# Minibinder edits against a bacterial 14.7 kDa ribonuclease H-like protein

Target sequence: MTLTIHIDGAARGNPGPAAFAAVFLQDGQLLLEEKQFVGKTTNNVAEYLALLHALRRAAQMGARRLHIFSDSELLVRQMTGVYQVRDPKLRQLYEQAQELVRQFEEVRLTHVPRKQNRQADKLCNQALDEAERLGLTDHHPS

Starting binder: MFNFEGLTFSEFLIIYEIFFELQNDPNLSDEERRAIYEQAFEASEAFDYTFGDPEDRAAIEARRRQ

The predicted pose of the binder on its target:
């Protein structure tokens, strides 16, 4: 089974309220749309959380071959070995993502412009809009 | 309520998967959703404190003094 997955991570601030989304397709047909509010973090951490979620979910679905699309050039270049991962949080997320990747027969990760990632972007914004509606976007509640 | 102290990196990632399942309950009230989102803020802060660099920890400690 081969899955196509579009992922996105977004933060409103750096760091700020953040969310991720994943859109799963098989043979051009939508299977799942998922989103999650993840608290306060950076865009890059949110992008890695999206990747980790997509990999775990794809394994649960019994997929053996993945094609993952991301509008994060940094994520794609780090995962494909073009860029070093120096940030300690990103390094740990990167290492977990690489471990999950080894469980598949093939994982292809492709950078796409944001315009080709619109549904994942929309889902991220929906999660962030909900957090804002609930009063959670200005600072940590305590 | 979750306790985020002393978690390993793998345990923290499991907590995010639990938050995914909780957030996807179609019957959540606004009060329940707010509570889950507040836990996500606490988890993200604990993650940054435990696995971040000294700048992350200093920023968190400064916010806690407010």
């Amino acid at each position: 089974m081969t899955l196509t997955i579009h992922i996105d991570g977004a933060a409103r601030g750096n760091p700020g309220p953040a969310a991720f989304a994943a859109v799963f397709l098989q043979d051009g047909q939508l299977l799942l749309e998922e989103k999650q509010f993840v608290g306060k973090t950076t865009n890059n951490v949110a992008e890695y959380l999206a990747l980790l979620h997509a990999l775990r979910r794809a394994a649960q679905m019994g997929a053996r071959r993945l094609h993952i699309f991301s509008d994060s050039e940094l994520l794609v270049r780090q995962m494909t070995g073009v860029y070093q991962v120096r940030d300690p949080k990103l390094r740990q997320l990167y290492e977990q993502a690489q471990e999950l990747v080894r469980q598949f027969e093939e994982v292809r990760l492709t950078h796409v412009p944001r315009k080709q990632n619109r549904q994942a972007d929309k889902l991220c914004n929906q999660a962030l809009d909900e957090a804002e509606r609930l009063g959670l976007t200005d600072h940590h509640p305590s | 309520m979750f306790n985020f102290e002393g978690l390993t990196f793998s345990e923290f990632l499991i907590i995010y998967e639990i938050f995914f399942e909780l957030q996807n309950d179609p019957n959540l009230s606004d009060e329940e959703r707010r509570a889950i989102y507040e836990q996500a803020f606490e988890a993200s802060e604990a993650f940054d404190y435990t696995f971040g660099d000294p700048e992350d920890r200093a920023a968190i400690e400064a916010r806690r003094r407010q």

All structures and binding outcomes here were computed, and none was tested by experiment.

## 1. F41A

Binder F41, in helix 2, lay against target strand residues F37, G39 and K40 and loop residues L136 and P141. Against the target, the F41A variant was predicted to perform far worse than the parent sequence, here the starting binder.

A41 only grazed target G39, and binder Y16 and A40 also lost packing against the strand. A large nonpolar side chain was probably needed to span the gap between strand and loop.

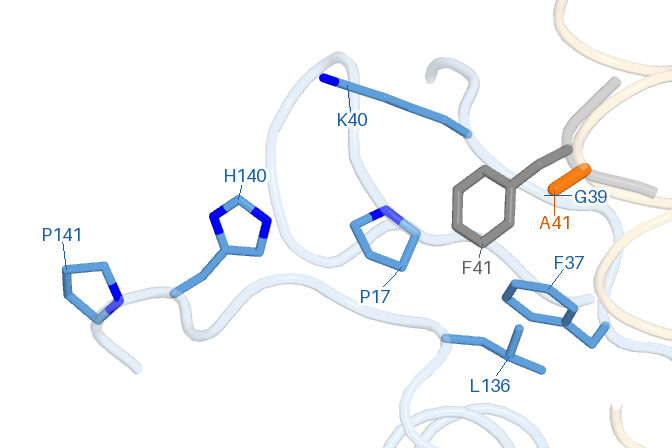
F41A beside target F37, G39, K40, L136 and P141, with the old side chain gray, the new one orange and target residues blue. These views use one predicted model apiece and draw its polar contacts as dashes; the discussion ignores those that don't recur across predictions.

## 2. L13M+D56Y

Binder L13, in helix 1, touched target helix residues L52 and Q96, while D56, in helix 3, formed a salt bridge with target K89. With both edits, the candidate was modelled as a looser binder than the parent sequence.

M13 shifted to target L49 and R56, and Y56 found no lasting partner. Either the displaced packing or the lost charge pair could have been responsible.

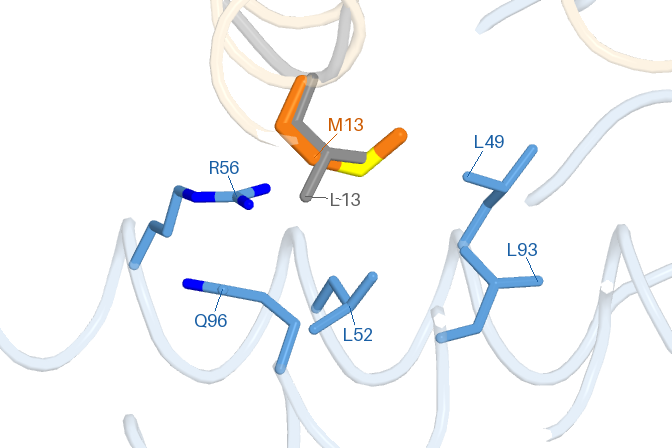
L13M among target L49, L52, R56 and Q96.

## 3. L13Q+R33Y

This candidate again replaced the leucine next to target L52 and Q96. It also replaced binder R33, in helix 2, which rested on target E130 and L134 and formed a salt bridge with E130. In silico, the pair lowered affinity for the target.

Q13 touched only target R56, and Y33 scarcely reached L134. A polar amide may have been a poor substitute beside L52, but tyrosine also gave up the charge pairing with E130, so neither edit could be singled out.

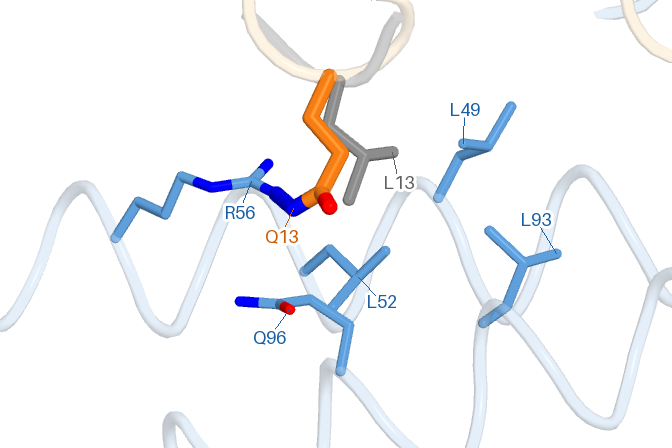
L13Q near target L52, R56 and Q96.

## 4. E45V+F51M

Both positions lay in binder helix 2, where E45 had no persistent target contact and F51 leaned on target Q92. Taken together, the edits appeared to strongly disfavor predicted binding.

V45 made no lasting contact either, while M51 kept target Q92 and added K89. The contacts did not explain so large a drop.

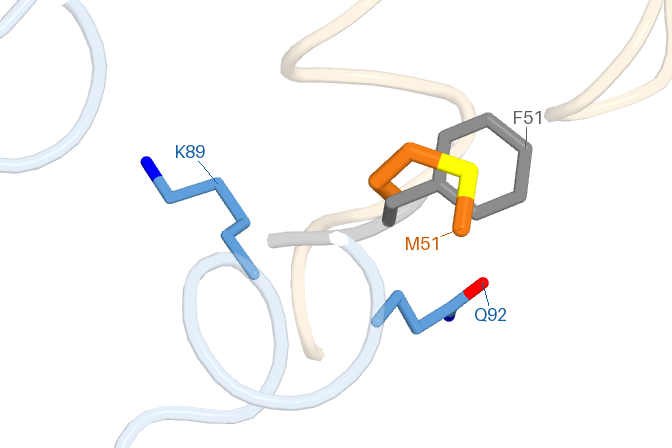
F51M next to target K89 and Q92.

## 5. E45R

Here binder E45, which had no stable partner on the target, was changed alone, reversing its charge. The E45R variant was predicted to perform far worse against the target than the parent sequence.

R45 also lacked a stable partner, so contacts again gave no explanation. Since valine and arginine both removed a negative charge, the glutamate may have helped through longer-range electrostatics or by stabilizing the binder itself.

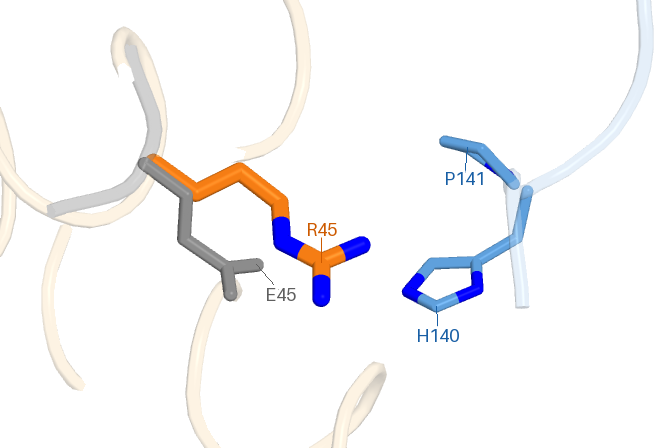
E45R with target H140 and P141.

## 6. A40Q

Binder A40, in helix 2, sat against target strand residues F37 and V38. With A40Q, the candidate was modelled as a tighter binder, and it became the parent sequence.

Q40 kept that packing and added a hydrogen bond to target Q36. The longer side chain apparently reached a polar partner that alanine could not. This seemed to outweigh packing lost elsewhere, including that of binder Q23 with target Q36 and binder F41 with target F37.

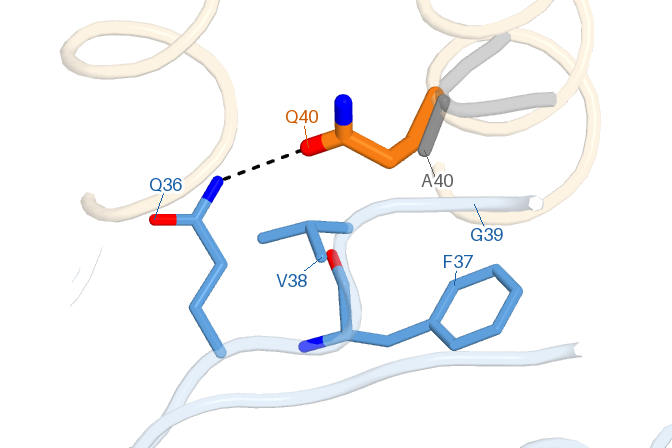
A40Q along target Q36, F37, V38 and G39.

## 7. F20H

Binder F20, in helix 1, covered target strand residues E34, K35 and Q36 and helix residue H53. In silico, F20H reduced affinity relative to the A40Q parent sequence.

H20 kept the contacts with target E34, Q36 and H53 and hydrogen-bonded to E34, but no longer touched K35. Binder E17 also gained a hydrogen bond to target H53. In this background, the new polar contacts may not have compensated for the smaller, less hydrophobic ring.

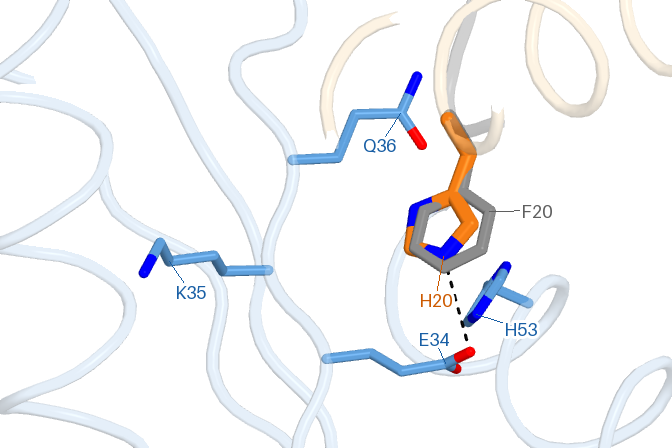
F20H facing target E34, K35, Q36 and H53.

## 8. Q23M

Binder Q23, in helix 1, lay against target F37 and hydrogen-bonded to its backbone. Taken on its own, Q23M appeared to disfavor binding in the prediction.

M23 still touched target F37, but its side chain could not donate the hydrogen bond. The strand backbone there probably needed a polar partner as well as packing.

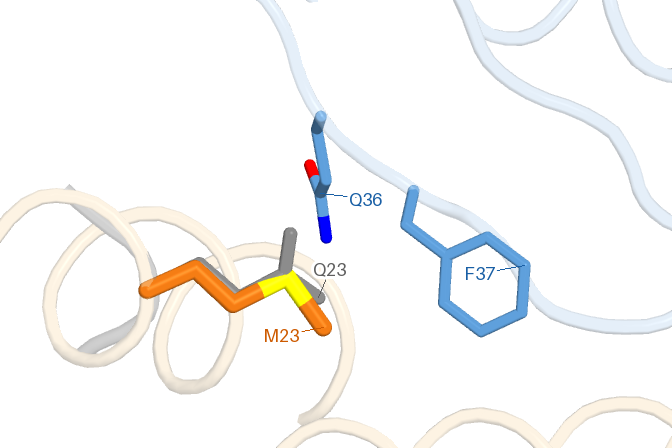
Q23M beside target Q36 and F37.

## 9. F9V+F20H

Binder F9, in helix 1, contacted target helix residues Q92, L93 and Q96, and binder F20 covered target E34, K35, Q36 and H53. This variant was predicted to perform better against the target than the parent sequence, and both edits were carried forward alongside A40Q.

V9 kept target Q92 and Q96, while binder F47 took over the contact with L93. H20 touched target E34, Q36 and H53 without the E34 hydrogen bond, and binder E17 again bonded to H53. Since F20H alone had fared worse, the gain depended on F9V, either independently or in combination with the histidine. The smaller valine may have let F47 settle against the target helix.

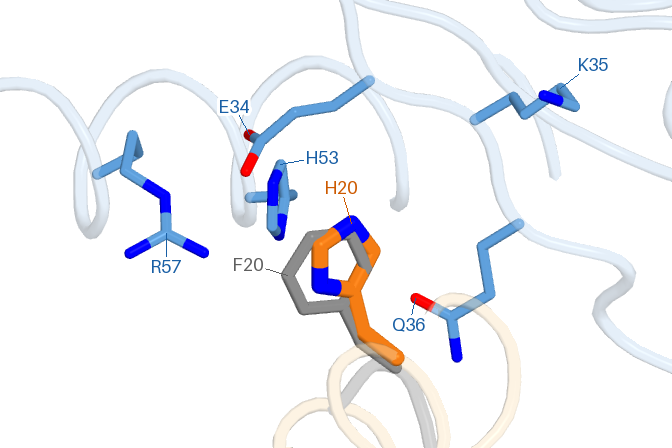
F20H with target E34, Q36, H53 and R57.

## 10. F41M+S44T

In the new parent sequence, binder F41 touched target G39, K40 and P141. One helical turn away, S44 touched target G39 and hydrogen-bonded to the K40 backbone. The edited candidate was modelled as about as tight a binder as the parent sequence, which was retained.

M41 contacted target F37, G39, K40 and L136, while T44 moved its hydrogen bond to the V38 backbone and touched target T41. Unlike alanine, methionine seemed long enough to bridge strand and loop.

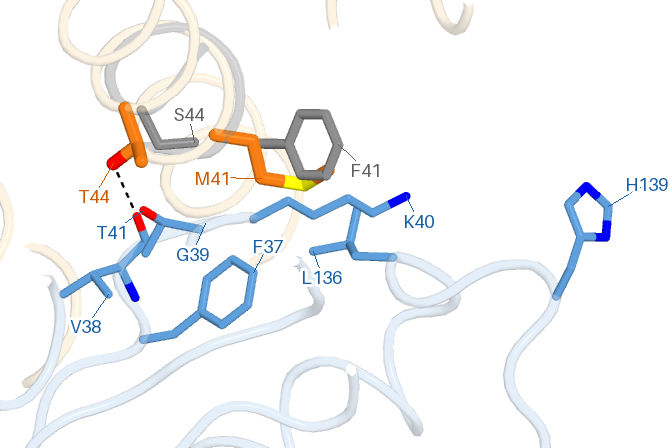
F41M+S44T along target F37, V38, G39, K40, T41 and L136.

## 11. S10K

Binder S10, in helix 1, hydrogen-bonded to target Q96. In silico, S10K left affinity essentially unchanged, and it was not kept.

K10 lay along target Q96 and formed a salt bridge with E99. One polar interaction had replaced another, probably of similar worth.

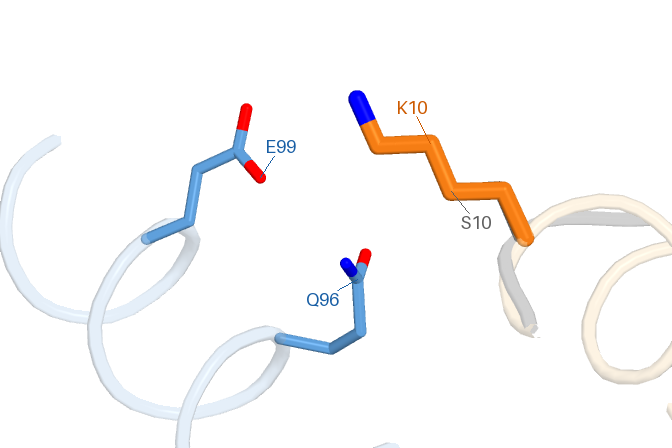
S10K near target Q96 and E99.

## 12. S44T

Binder S44, which touched target G39 and bonded to the K40 backbone, was now edited alone. By itself, S44T appeared binding-neutral in the prediction, and the parent sequence stayed.

T44 again bonded to the backbone of target V38 and touched T41, suggesting that either small hydroxyl side chain could serve this strand. Because the outcome matched candidate 10, F41M also seemed roughly neutral, at least alongside T44.

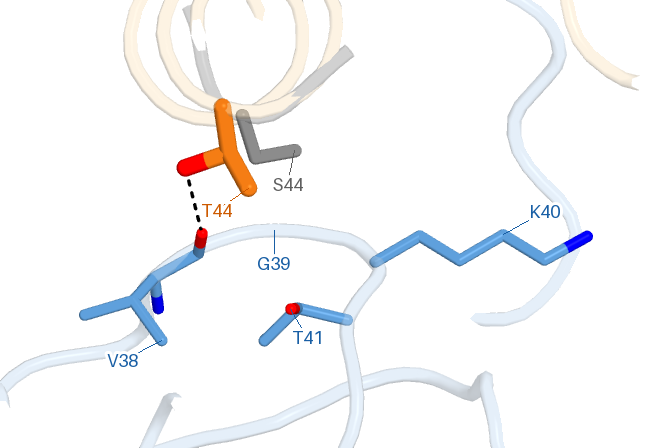
S44T over target V38, G39, K40 and T41.

## 13. L13A+R34T

Binder L13 contacted target L52 and Q96, and binder R34, in helix 2, rested on target L134 and hydrogen-bonded to its backbone. Against the target, this variant was predicted to perform far worse than the parent sequence.

A13 barely reached target R56, and T34 only brushed L134 and L136. Binder N24 also lost its hydrogen bond to the target K35 backbone, and binder E38 its contact with L136. Shortening both side chains probably left gaps at separate patches, though the share of each edit was unknown.

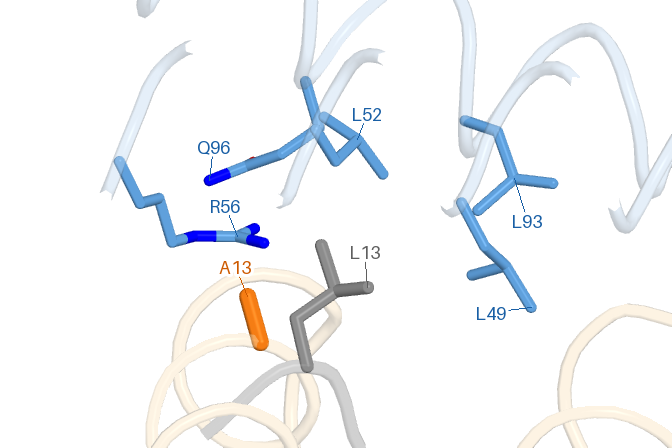
L13A with target L52, R56 and Q96.

## 14. R34K+E42D

This candidate changed binder R34, with its packing and backbone hydrogen bond at target L134, and binder E42, a helix 2 residue touching target P141. It was modelled as binding about as tightly as the parent sequence and was not carried forward.

K34 kept the packing against target L134 without the hydrogen bond, and D42 had no persistent contact. Neither lost interaction seemed essential, and a long side chain may have been enough at position 34.

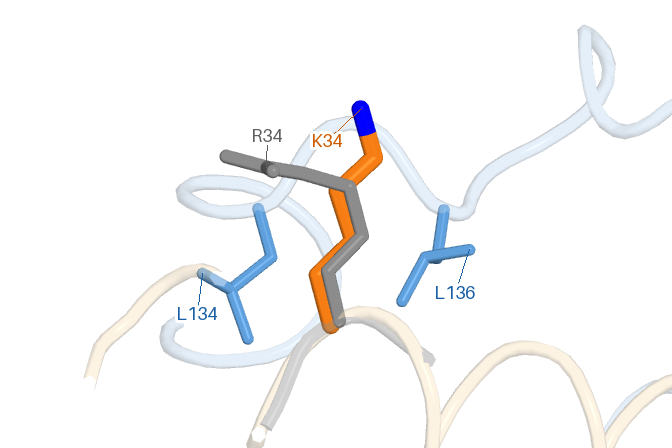
R34K against target L134 and L136.

## 15. Y16K+G52Y

Binder Y16, in helix 1, touched target L49 and made a backbone hydrogen bond with target Q36. Binder G52, in the loop after helix 2, just skimmed target P88 and K89. In silico, the edits sharply lowered affinity.

K16 kept those interactions and added target V38, while Y52 made no lasting contact. Binder Q23, N24 and F47 lost contacts with target F37, K35 and L93, respectively, although others formed elsewhere. A charge beside nonpolar residues may have been costly, as may the loss of a flexible loop glycine.

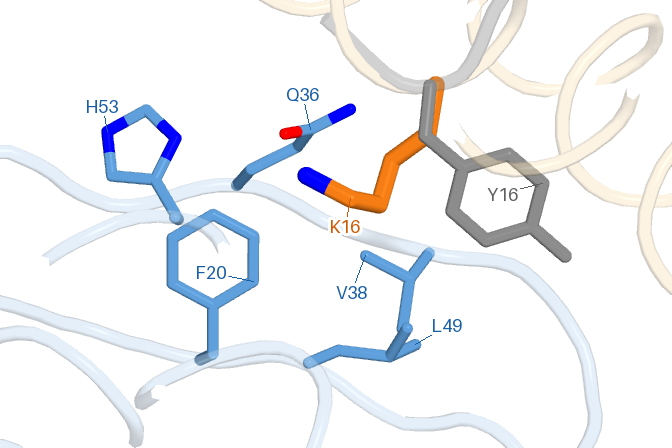
Y16K among target Q36, V38, L49 and H53.

## 16. V9K+H20I

Binder V9 touched target Q92 and Q96, and binder H20 lay against target E34, Q36 and H53. Together, the edits appeared to strongly disfavor predicted binding.

K9 kept target Q92 and formed a salt bridge with E95 but lost Q96. I20 touched the target's own F20, Q36 and H53 and made a backbone hydrogen bond with Q36, but lost E34. Binder E21 ended up near the like-charged target E34. That repulsion, or a poorer fit of either new side chain, may have outweighed the added bonds.

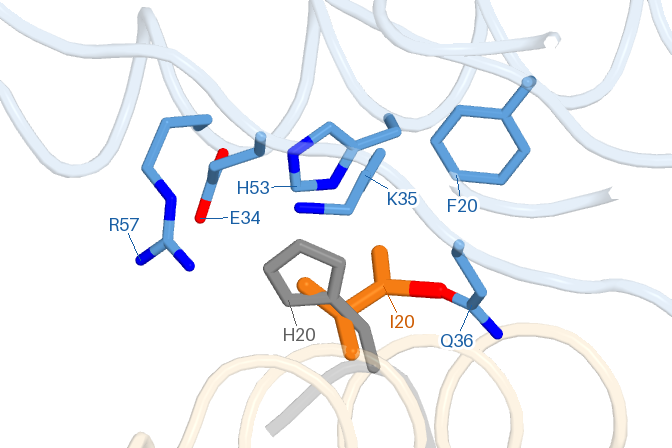
H20I near target F20, E34, Q36 and H53.

## Final design

The best design was candidate 9, carrying F9V+F20H+A40Q. It was predicted to bind far better than the starting binder, with a confidently modelled interface.

Final sequence: MFNFEGLTVSEFLIIYEIFHELQNDPNLSDEERRAIYEQQFEASEAFDYTFGDPEDRAAIEARRRQ

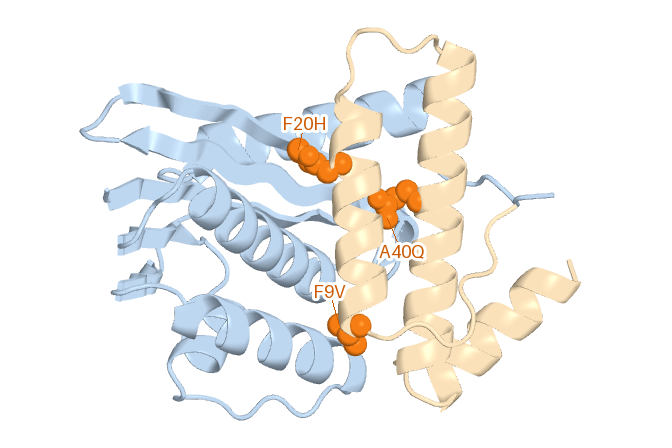
The final complex, with the target pale blue, the binder pale orange and the side chains that differ from the start as orange spheres.

## What the predictions favored

Along the target strand from Q36 to K40, the predictions favored packing combined with hydrogen bonds. That meant glutamine at binder positions 23 and 40, serine or threonine at 44, and a large nonpolar residue, phenylalanine or methionine, at 41. Against the target helices, they favored valine at 9 paired with histidine at 20, which was unfavorable alone. Leucine at 13 and tyrosine at 16 also seemed worth keeping, although both were changed only alongside other edits.

Near target L134, a long basic residue suited binder position 34, and binder Y37, never edited, spanned target F37, E130, A131, L134 and L136. The best model also retained salt bridges from binder R33 to target E130 and from binder D48 and D56 to target K89.

The clearest things to avoid were shrinking binder position 41, removing the hydrogen-bond donor at 23, and replacing E45 despite its lack of steady contact. Candidates that gained a salt bridge through lysine at 9 or 10 showed no predicted improvement.